The target is a DUF1508 domain-containing protein from Flavobacteriia.

Target sequence: MSAFIISKRINDEYKFEFTSRRGKVIFTSNNFELKFECEDEIEFLKATVGDAVFLKFKSSRGKFFFRLIIHDKEMAISRKYTTQLLLQKGIDEIIKYASKSEILDFSNNDFTFFDDLEQEQ

Starting minibinder sequence: MIIVKIFPIGKDEWEAEVYTDEGMDTFSIPNKYELQVAIRWAKSEAKEKGLPIEFLWYASKEDQ

In silico complex, binder last:
């Protein structure tokens, strides 16, 4: 099932990631100082995904990624994809599922210090 | 410094090259609306990073 994952970084900032039905990260948000800012941004994105512009990039290393823009605001940056076809599949998943996806909040585990490694893949 | 080179590749279609100290990325601009979005995005990136930005507009994607 596609989902938004909220997590807390070591620096006490929050972020969200949108994951595919296979559990792969499709995109990662900016950082937020407060959790409700992160939650509000997810709800805004879910409500406005129909207005999204996906700026499609090719890196110098030949990988493809997009920046998700809604109302002139950069909402997120995608993982790197090896082909433009795979990039487009990621975009299609967002268009199809983001508005109906659940929000899973993993930030309540901030009492553990197991945040010394990257949480997303 | 951020440098953005913009090349027409067809009627109302462009490709851009974005140069930073980390390297160069290209991105597609398939219409005039997305050209406006891309320009605003690039300016916003430069402002957030506190870097100057320069746009270079080309007549074609001939080698230069």
């Amino acid at each position: 099932m596609s989902a938004f994952i909220i997590s807390k970084r070591i620096n006490d900032e929050y972020k969200f990631e949108f994951t595919s039905r296979r559990g792969k990260v499709i995109f990662t948000s900016n950082n937020f100082e407060l959790k409700f800012e992160c939650e509000d941004e997810i709800e805004f994105l879910k409500a406005t995904v129909g207005d999204a512009v996906f700026l499609k990039f090719k890196s110098s290393r030949g990988k493809f990624f997009f920046r998700l823009i809604i109302h002139d605001k950069e909402m997120a940056i995608s993982r790197k994809y090896t082909t433009q076809l795979l990039l487009q599949k990621g975009i299609d998943e967002i268009i199809k599922y983001a508005s109906k996806s659940e929000i899973l909040d993993f930030s309540n585990n901030d009492f553990t210090f197991f945040d010394d490694l990257e949480q997303e893949q | 410094m951020i440098i953005v080179k913009i090349f027409p590749i067809g009627k109302d279609e462009w490709e851009a090259e974005v140069y930073t100290d980390e390297g160069m990325d290209t991105f597609s601009i398939p219409n005039k609306y997305e050209l406006q979005v891309a320009i605003r995005w690039a300016k916003s990136e430069a402002k957030e990073k506190g870097l100057p930005i320069e746009f270079l507009w080309y007549a074609s994607k001939e080698d230069q």

Every verdict on binding here is computed from the interface of a predicted structure, so neither structures nor outcomes are measured.

## Mutant 1: T26L

We begin with T26L, which is predicted to be harmful. On the binder's third strand, a small polar threonine gives way to a larger, greasy leucine. Neither version can be placed on the target with confidence, so we have no contacts to explain the result. The starting design remains our incumbent, the best so far.

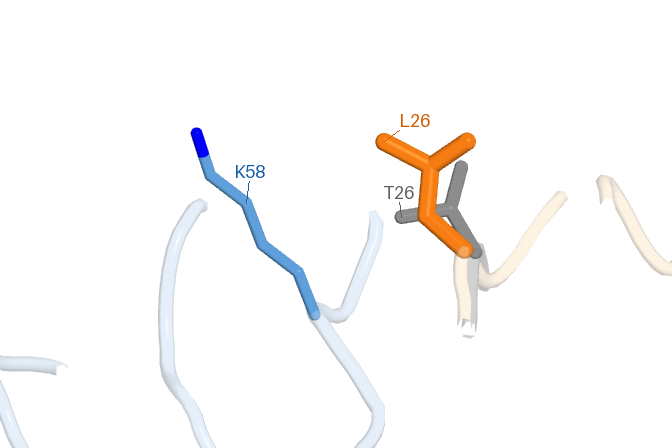
T26L near target Lys58, with the old side chain in gray, the new one in orange and the target in blue. Each close-up shows one of several predicted models, with close polar atoms joined by dashes; some don't hold up in repeat predictions, and the text doesn't count them.

## Mutant 2: F27D

One residue along, F27D is also predicted to be harmful. It trades an aromatic ring for a short, negatively charged side chain. Losing hydrophobic surface may matter, but without a reliable pose for either design, that is a guess.

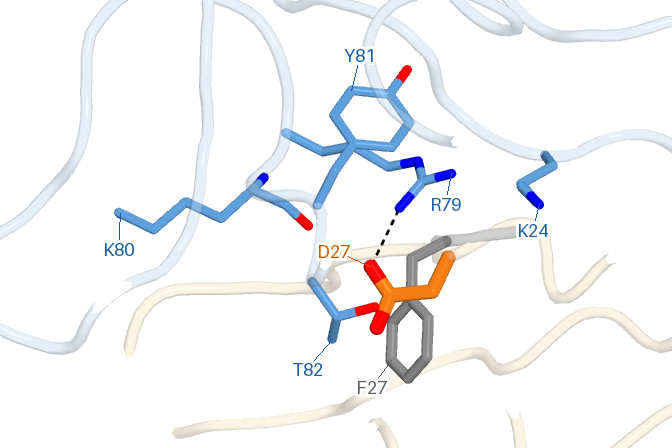
F27D, with the old binder laid onto the new pose, beside target Lys24, Arg79, Lys80, Tyr81 and Thr82.

## Mutant 3: D25T, F27Q, V37F

Together, D25T, F27Q and V37F are predicted to be harmful. The third strand loses a charge and a ring, while the first helix gains a bulky aromatic group. The binding arrangement stays uncertain, and we cannot divide the blame among the three.

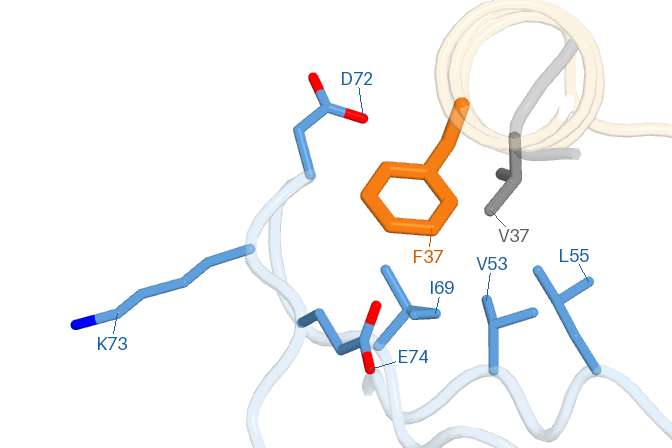
V37F among target residues including Val53, Leu55 and Ile69.

## Mutant 4: T26I

Back at binder position 26, the prediction for T26I is harmful. Isoleucine keeps the branched shape of threonine, which generally suits a strand, and drops the hydroxyl. That does not produce a dependable complex, and the reason for the setback is unclear.

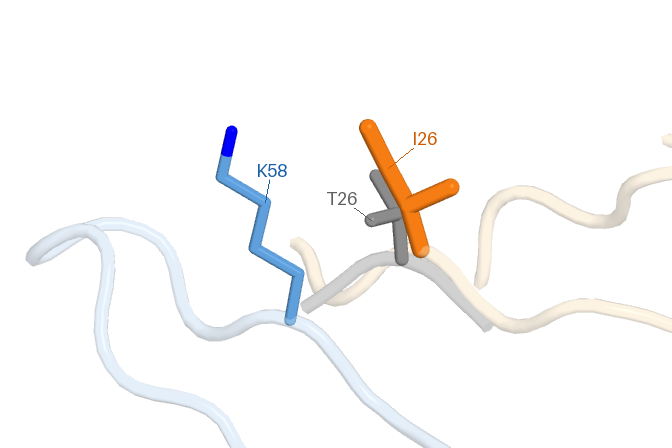
T26I alongside target Lys58.

## Mutant 5: M24F, F27M, A38L

The combination of M24F, F27M and A38L is predicted to be harmless, leaving us about where we were. Methionine and phenylalanine swap places on the strand, and the helix gains hydrophobic bulk. There are still no trustworthy contacts to read, and none of these mutations is carried forward.

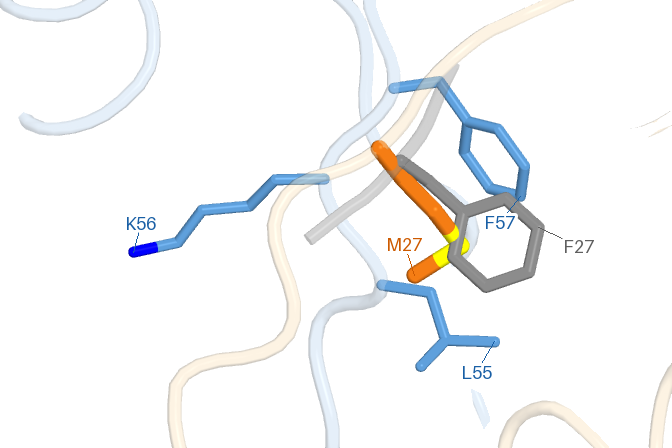
F27M with target Leu55, Lys56 and Phe57.

## Mutant 6: D25N

Next is D25N, predicted to be harmful. Asparagine removes the negative charge at this strand position while keeping nearly the same size. Both poses are too uncertain to tell us why that matters, and we keep the starting design.

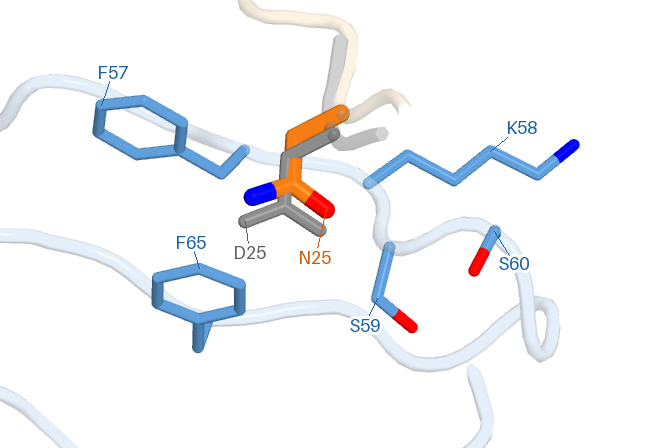
D25N near target Phe57, Lys58, Ser59, Ser60 and Phe65.

## Mutant 7: T26V, F27G, S28L

Now take T26V, F27G and S28L, which together are predicted to be strongly helpful. For the first time we have a credible pose. The backbone of binder Val26 hydrogen-bonds to that of target Lys58, and binder Leu28 does the same with target Lys56, the pattern of two strands pairing edge to edge. Leu28 also rests against target Lys56 and Phe64, while binder Gly27 only grazes target Lys56 and Phe57.

Valine favors strands, leucine offers more hydrophobic surface than serine, and removing the phenylalanine may relieve crowding. Any of these could contribute, but they arrive together and share the credit. All three go into the new incumbent.

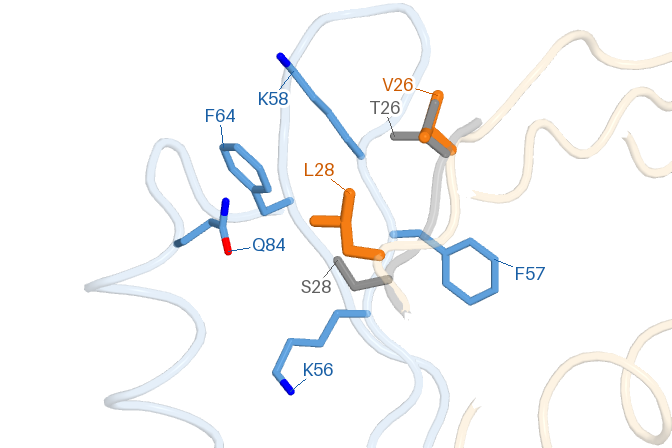
S28L and T26V with target Lys56, Phe57, Lys58, Phe64 and Gln84.

## Mutant 8: W41R

Moving to the helix, W41R is predicted to be severely harmful. In the incumbent, Trp41 lies against target Leu55, Phe57 and Arg67 and hydrogen-bonds to target Glu74. With arginine, the binder no longer has a well-defined place on the target. You might expect arginine to pair with the glutamate, but it probably cannot replace the broad ring, and it would bring positive charge near target Arg67.

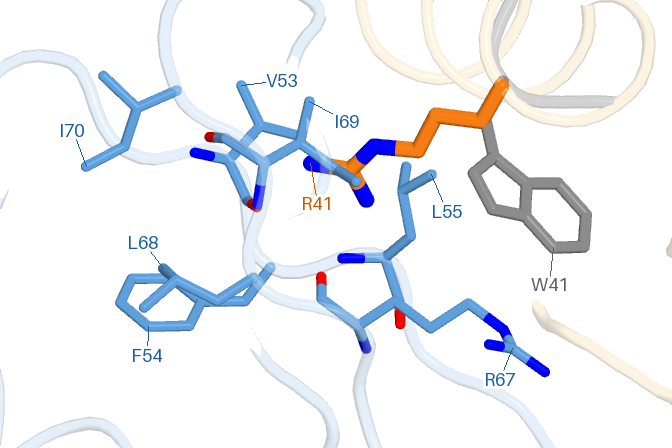
W41R, with the mutant laid onto the earlier design's pose, near target residues including Leu55, Arg67 and Ile69.

## Mutant 9: M24L, L28F, V37L

M24L, L28F and V37L come out as very harmful in the prediction. Beforehand, binder Met24 makes a backbone hydrogen bond with target Ser60, binder Leu28 meets target Lys56 and Phe64, and binder Val37 nestles among target Val53, Leu55 and Ile69. Afterward, the pose is unreliable. All three replacements remain hydrophobic, which suggests that shape matters at one or more of these sites.

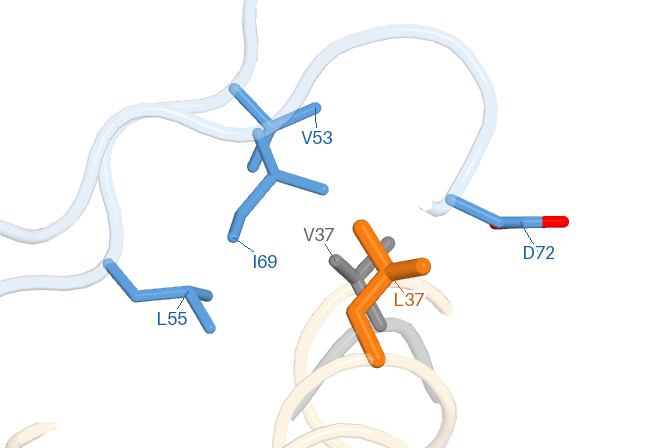
V37L beside target Val53, Leu55, Ile69 and Asp72.

## Mutant 10: E34F

The single mutation E34F is predicted to be strongly harmful. Glu34, on the binder's helix, leans on target Val53, so a hydrophobic replacement might seem a natural fit. Yet with phenylalanine the model no longer finds a convincing complex. The rigid ring may be hard to accommodate, or the charge may be useful; the contacts do not settle it.

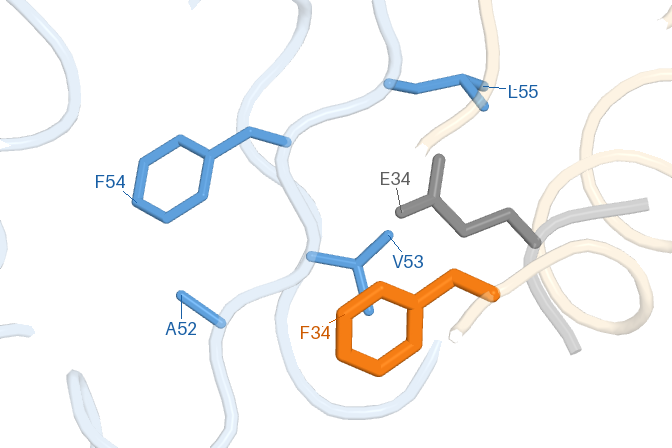
E34F with target Ala52, Val53, Phe54 and Leu55.

## Mutant 11: G27L

On the strand again, G27L is predicted to be helpful. Where glycine hardly reaches the target, leucine sits against target Leu55 and Phe57, two residues that binder Trp41 also touches. The likely benefit is fuller coverage of this hydrophobic patch, perhaps with a steadier strand as well.

There is a price: binder Met24 loses its backbone bond to target Ser60, and binder Ala38 eases away from target Leu55. The balance is still favorable, and Leu27 joins Val26 and Leu28 in the incumbent.

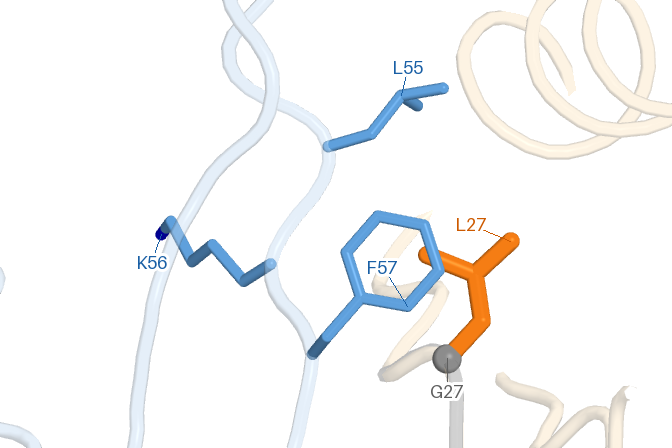
G27L next to target Leu55, Lys56 and Phe57.

## Mutant 12: D25W

Against this new incumbent, D25W is predicted to be harmful. Binder Asp25 touches target Phe65, and tryptophan keeps that contact while also reaching target Phe57. The added packing does not explain the result. Asparagine also fared worse here in the starting design, so the negative charge may be useful near this lysine- and arginine-bearing surface.

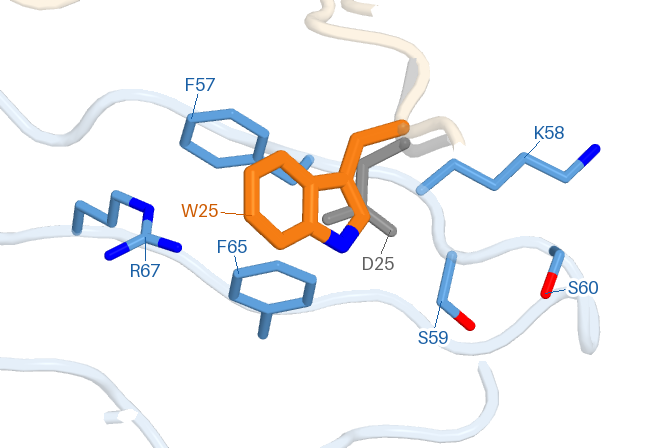
D25W among target residues including Phe57, Phe65 and Arg67.

## Mutant 13: E54K

The charge reversal E54K is predicted to be harmless, with essentially no change. This position lies on the binder's fourth strand, and neither side chain makes a lasting contact with the target, which probably explains the indifference. The incumbent keeps Glu54.

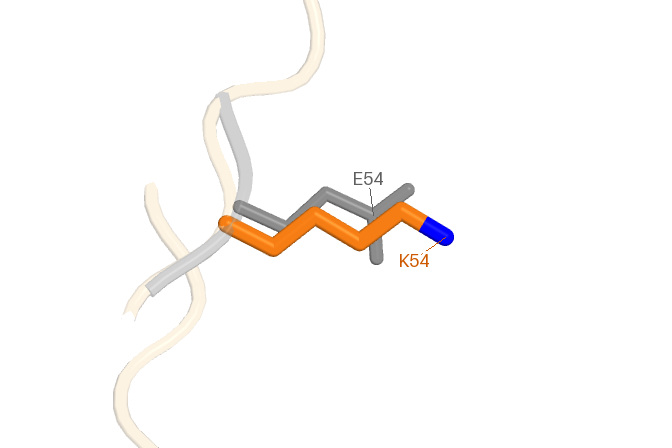
E54K, with no target residue close enough to be drawn.

## Mutant 14: L28Q, E34Y, W41Y

For L28Q, E34Y and W41Y, the predicted effect is very harmful. Binder Gln28 keeps the backbone bond to target Lys56, packs against that residue and hydrogen-bonds to target Gln84, but the contact with target Phe64 is gone. Binder Tyr34 still touches target Val53. Binder Tyr41 keeps the tryptophan's packing partners, while its hydrogen bond goes to target Arg67 instead of Glu74.

Binder Met24 even regains its bond to target Ser60. New hydrogen bonds apparently do not compensate for what is given up, possibly the hydrophobic bulk of leucine and tryptophan, though no one mutation is isolated.

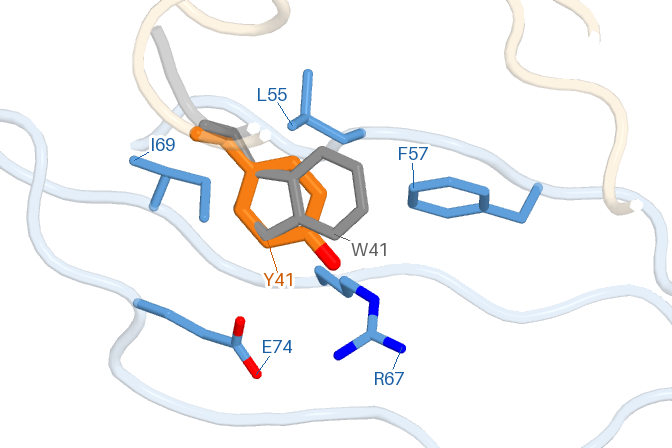
W41Y with target Leu55, Phe57, Arg67, Ile69 and Glu74.

## Mutant 15: M24R, L27F, L28I

Taken together, M24R, L27F and L28I are predicted to be severely harmful. The incumbent's Met24 only brushes the target, whereas its two leucines cover target Leu55, Phe57 and Phe64. The mutant cannot be positioned reliably. Reshaping those leucines is a plausible cause, and the starting design also had Phe27 and an uncertain pose, but we cannot rule out the new arginine.

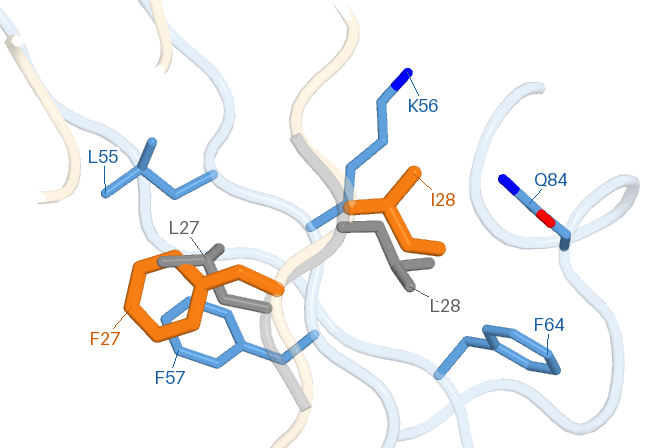
L28I and L27F near target Leu55, Lys56, Phe57, Phe64 and Gln84.

## Mutant 16: V26Y, L27M, E34Q

With V26Y, L27M and E34Q, the prediction is harmful. Binder Tyr26 retains the backbone bond to target Lys58 and adds packing against it. Binder Met27 still meets target Leu55 and Phe57, and binder Gln34 still meets target Val53. With every partner retained, the contacts offer no clear explanation. Methionine's flexibility and the loss of the glutamate's charge are both possibilities.

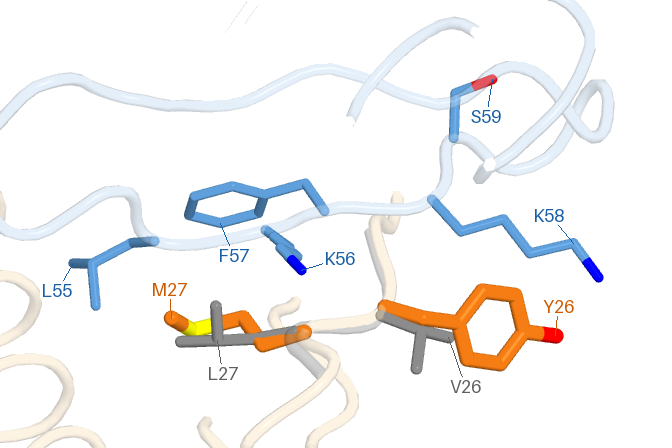
V26Y and L27M along the target stretch from Leu55 to Ser59.

## Mutant 17: L27D

On its own, L27D is predicted to be strongly harmful. Binder Leu27 spans target Leu55 and Phe57, while aspartate retains only Phe57. Besides losing packing, the mutation puts a charge against a hydrophobic surface, where shedding water is probably costly. That fits the earlier setback with aspartate at this position.

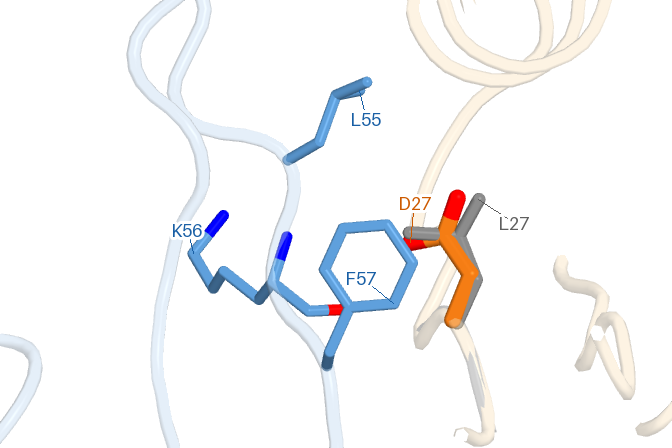
L27D beside target Leu55, Lys56 and Phe57.

## Mutant 18: A38F

In the helix, A38F is predicted to be harmful. Like alanine, the phenylalanine only skims target Leu55, and the changes show up on the binder's strand. Met24 regains its bond to target Ser60, Leu27 picks up target Lys56, and Asp25 shifts from target Phe65 to Phe57. Meanwhile, binder Leu28 loses both its backbone bond to target Lys56 and its contact with target Phe64. The extra bulk seems to nudge the binder into a poorer fit.

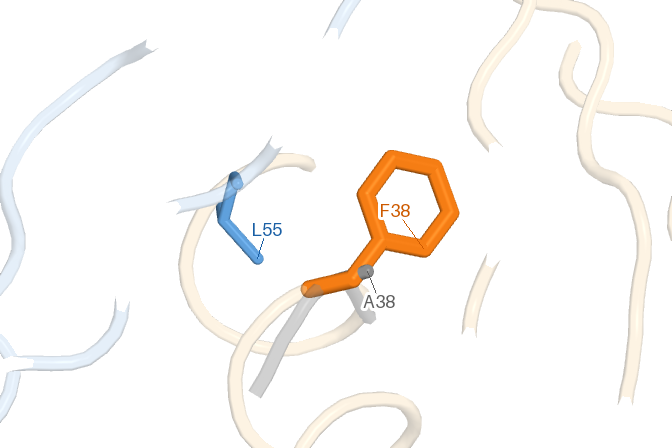
A38F alongside target Leu55.

## Mutant 19: D25M, V26F, W41S

The set D25M, V26F and W41S is predicted to be very harmful. Binder Met25 and Phe26 add packing with target Phe57 and Lys58, respectively. Binder Glu45 forms a salt bridge with target Arg67 and no longer sits near the like charge of target Glu74.

However, binder Ser41 scarcely reaches target Leu55 and Ile69, so the tryptophan's packing and hydrogen bond are gone, and binder Leu28 loses target Phe64. Given W41R, removing the tryptophan is the likeliest cause, although this mutant does not isolate it.

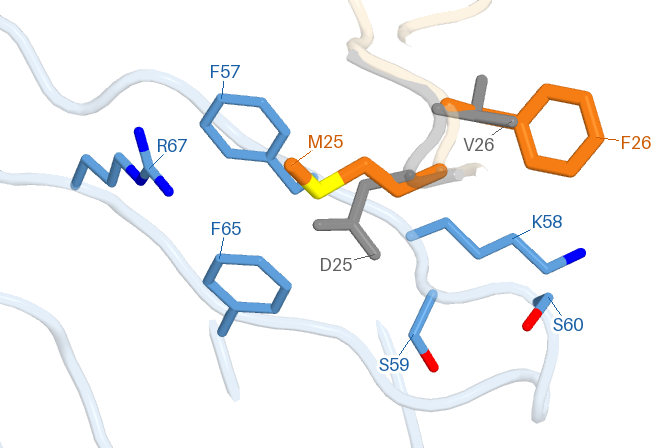
D25M and V26F with target residues including Phe57, Lys58 and Phe65.

## What this target wants from a binder

The best design overall is mutant 11, predicted to bind far better than the start, from which it differs by T26V, F27L and S28L.

Final sequence: MIIVKIFPIGKDEWEAEVYTDEGMDVLLIPNKYELQVAIRWAKSEAKEKGLPIEFLWYASKEDQ

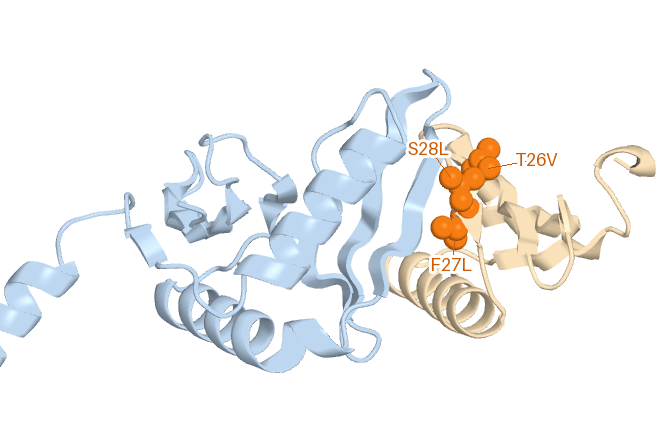
The final complex, with the target in pale blue, the binder in pale orange and the side chains that differ from the start as orange spheres.

The predictions favor a binder strand that pairs with the target's backbone, Val26 with target Lys58 and Leu28 with target Lys56. On that strand they favor medium-sized aliphatic side chains: Leu27 over target Leu55 and Phe57, and Leu28 against target Phe64. The evidence is clearest for position 27, which was changed alone. Aspartate is preferred at binder position 25, beside target Phe65.

On the helix, they favor tryptophan at position 41, spanning target Leu55, Phe57 and Arg67 and hydrogen-bonding to target Glu74. The binder's compact Val37 fits among target Val53, Leu55 and Ile69, while its Tyr33 and Glu34 touch target Val53. Binder Arg40 makes a salt bridge with target Asp72, and binder Glu45 remains near the like charge of target Glu74, though positions 33, 40 and 45 were never varied.

The predictions argue against replacing the binder's Trp41, putting aspartate at position 27, or adding aromatic bulk at positions 25, 34 and 38. Several losing mutants gain contacts, so the favored approach is to preserve the strand pairing and cover the target's Leu55 and Phe57 patch with side chains that fit it.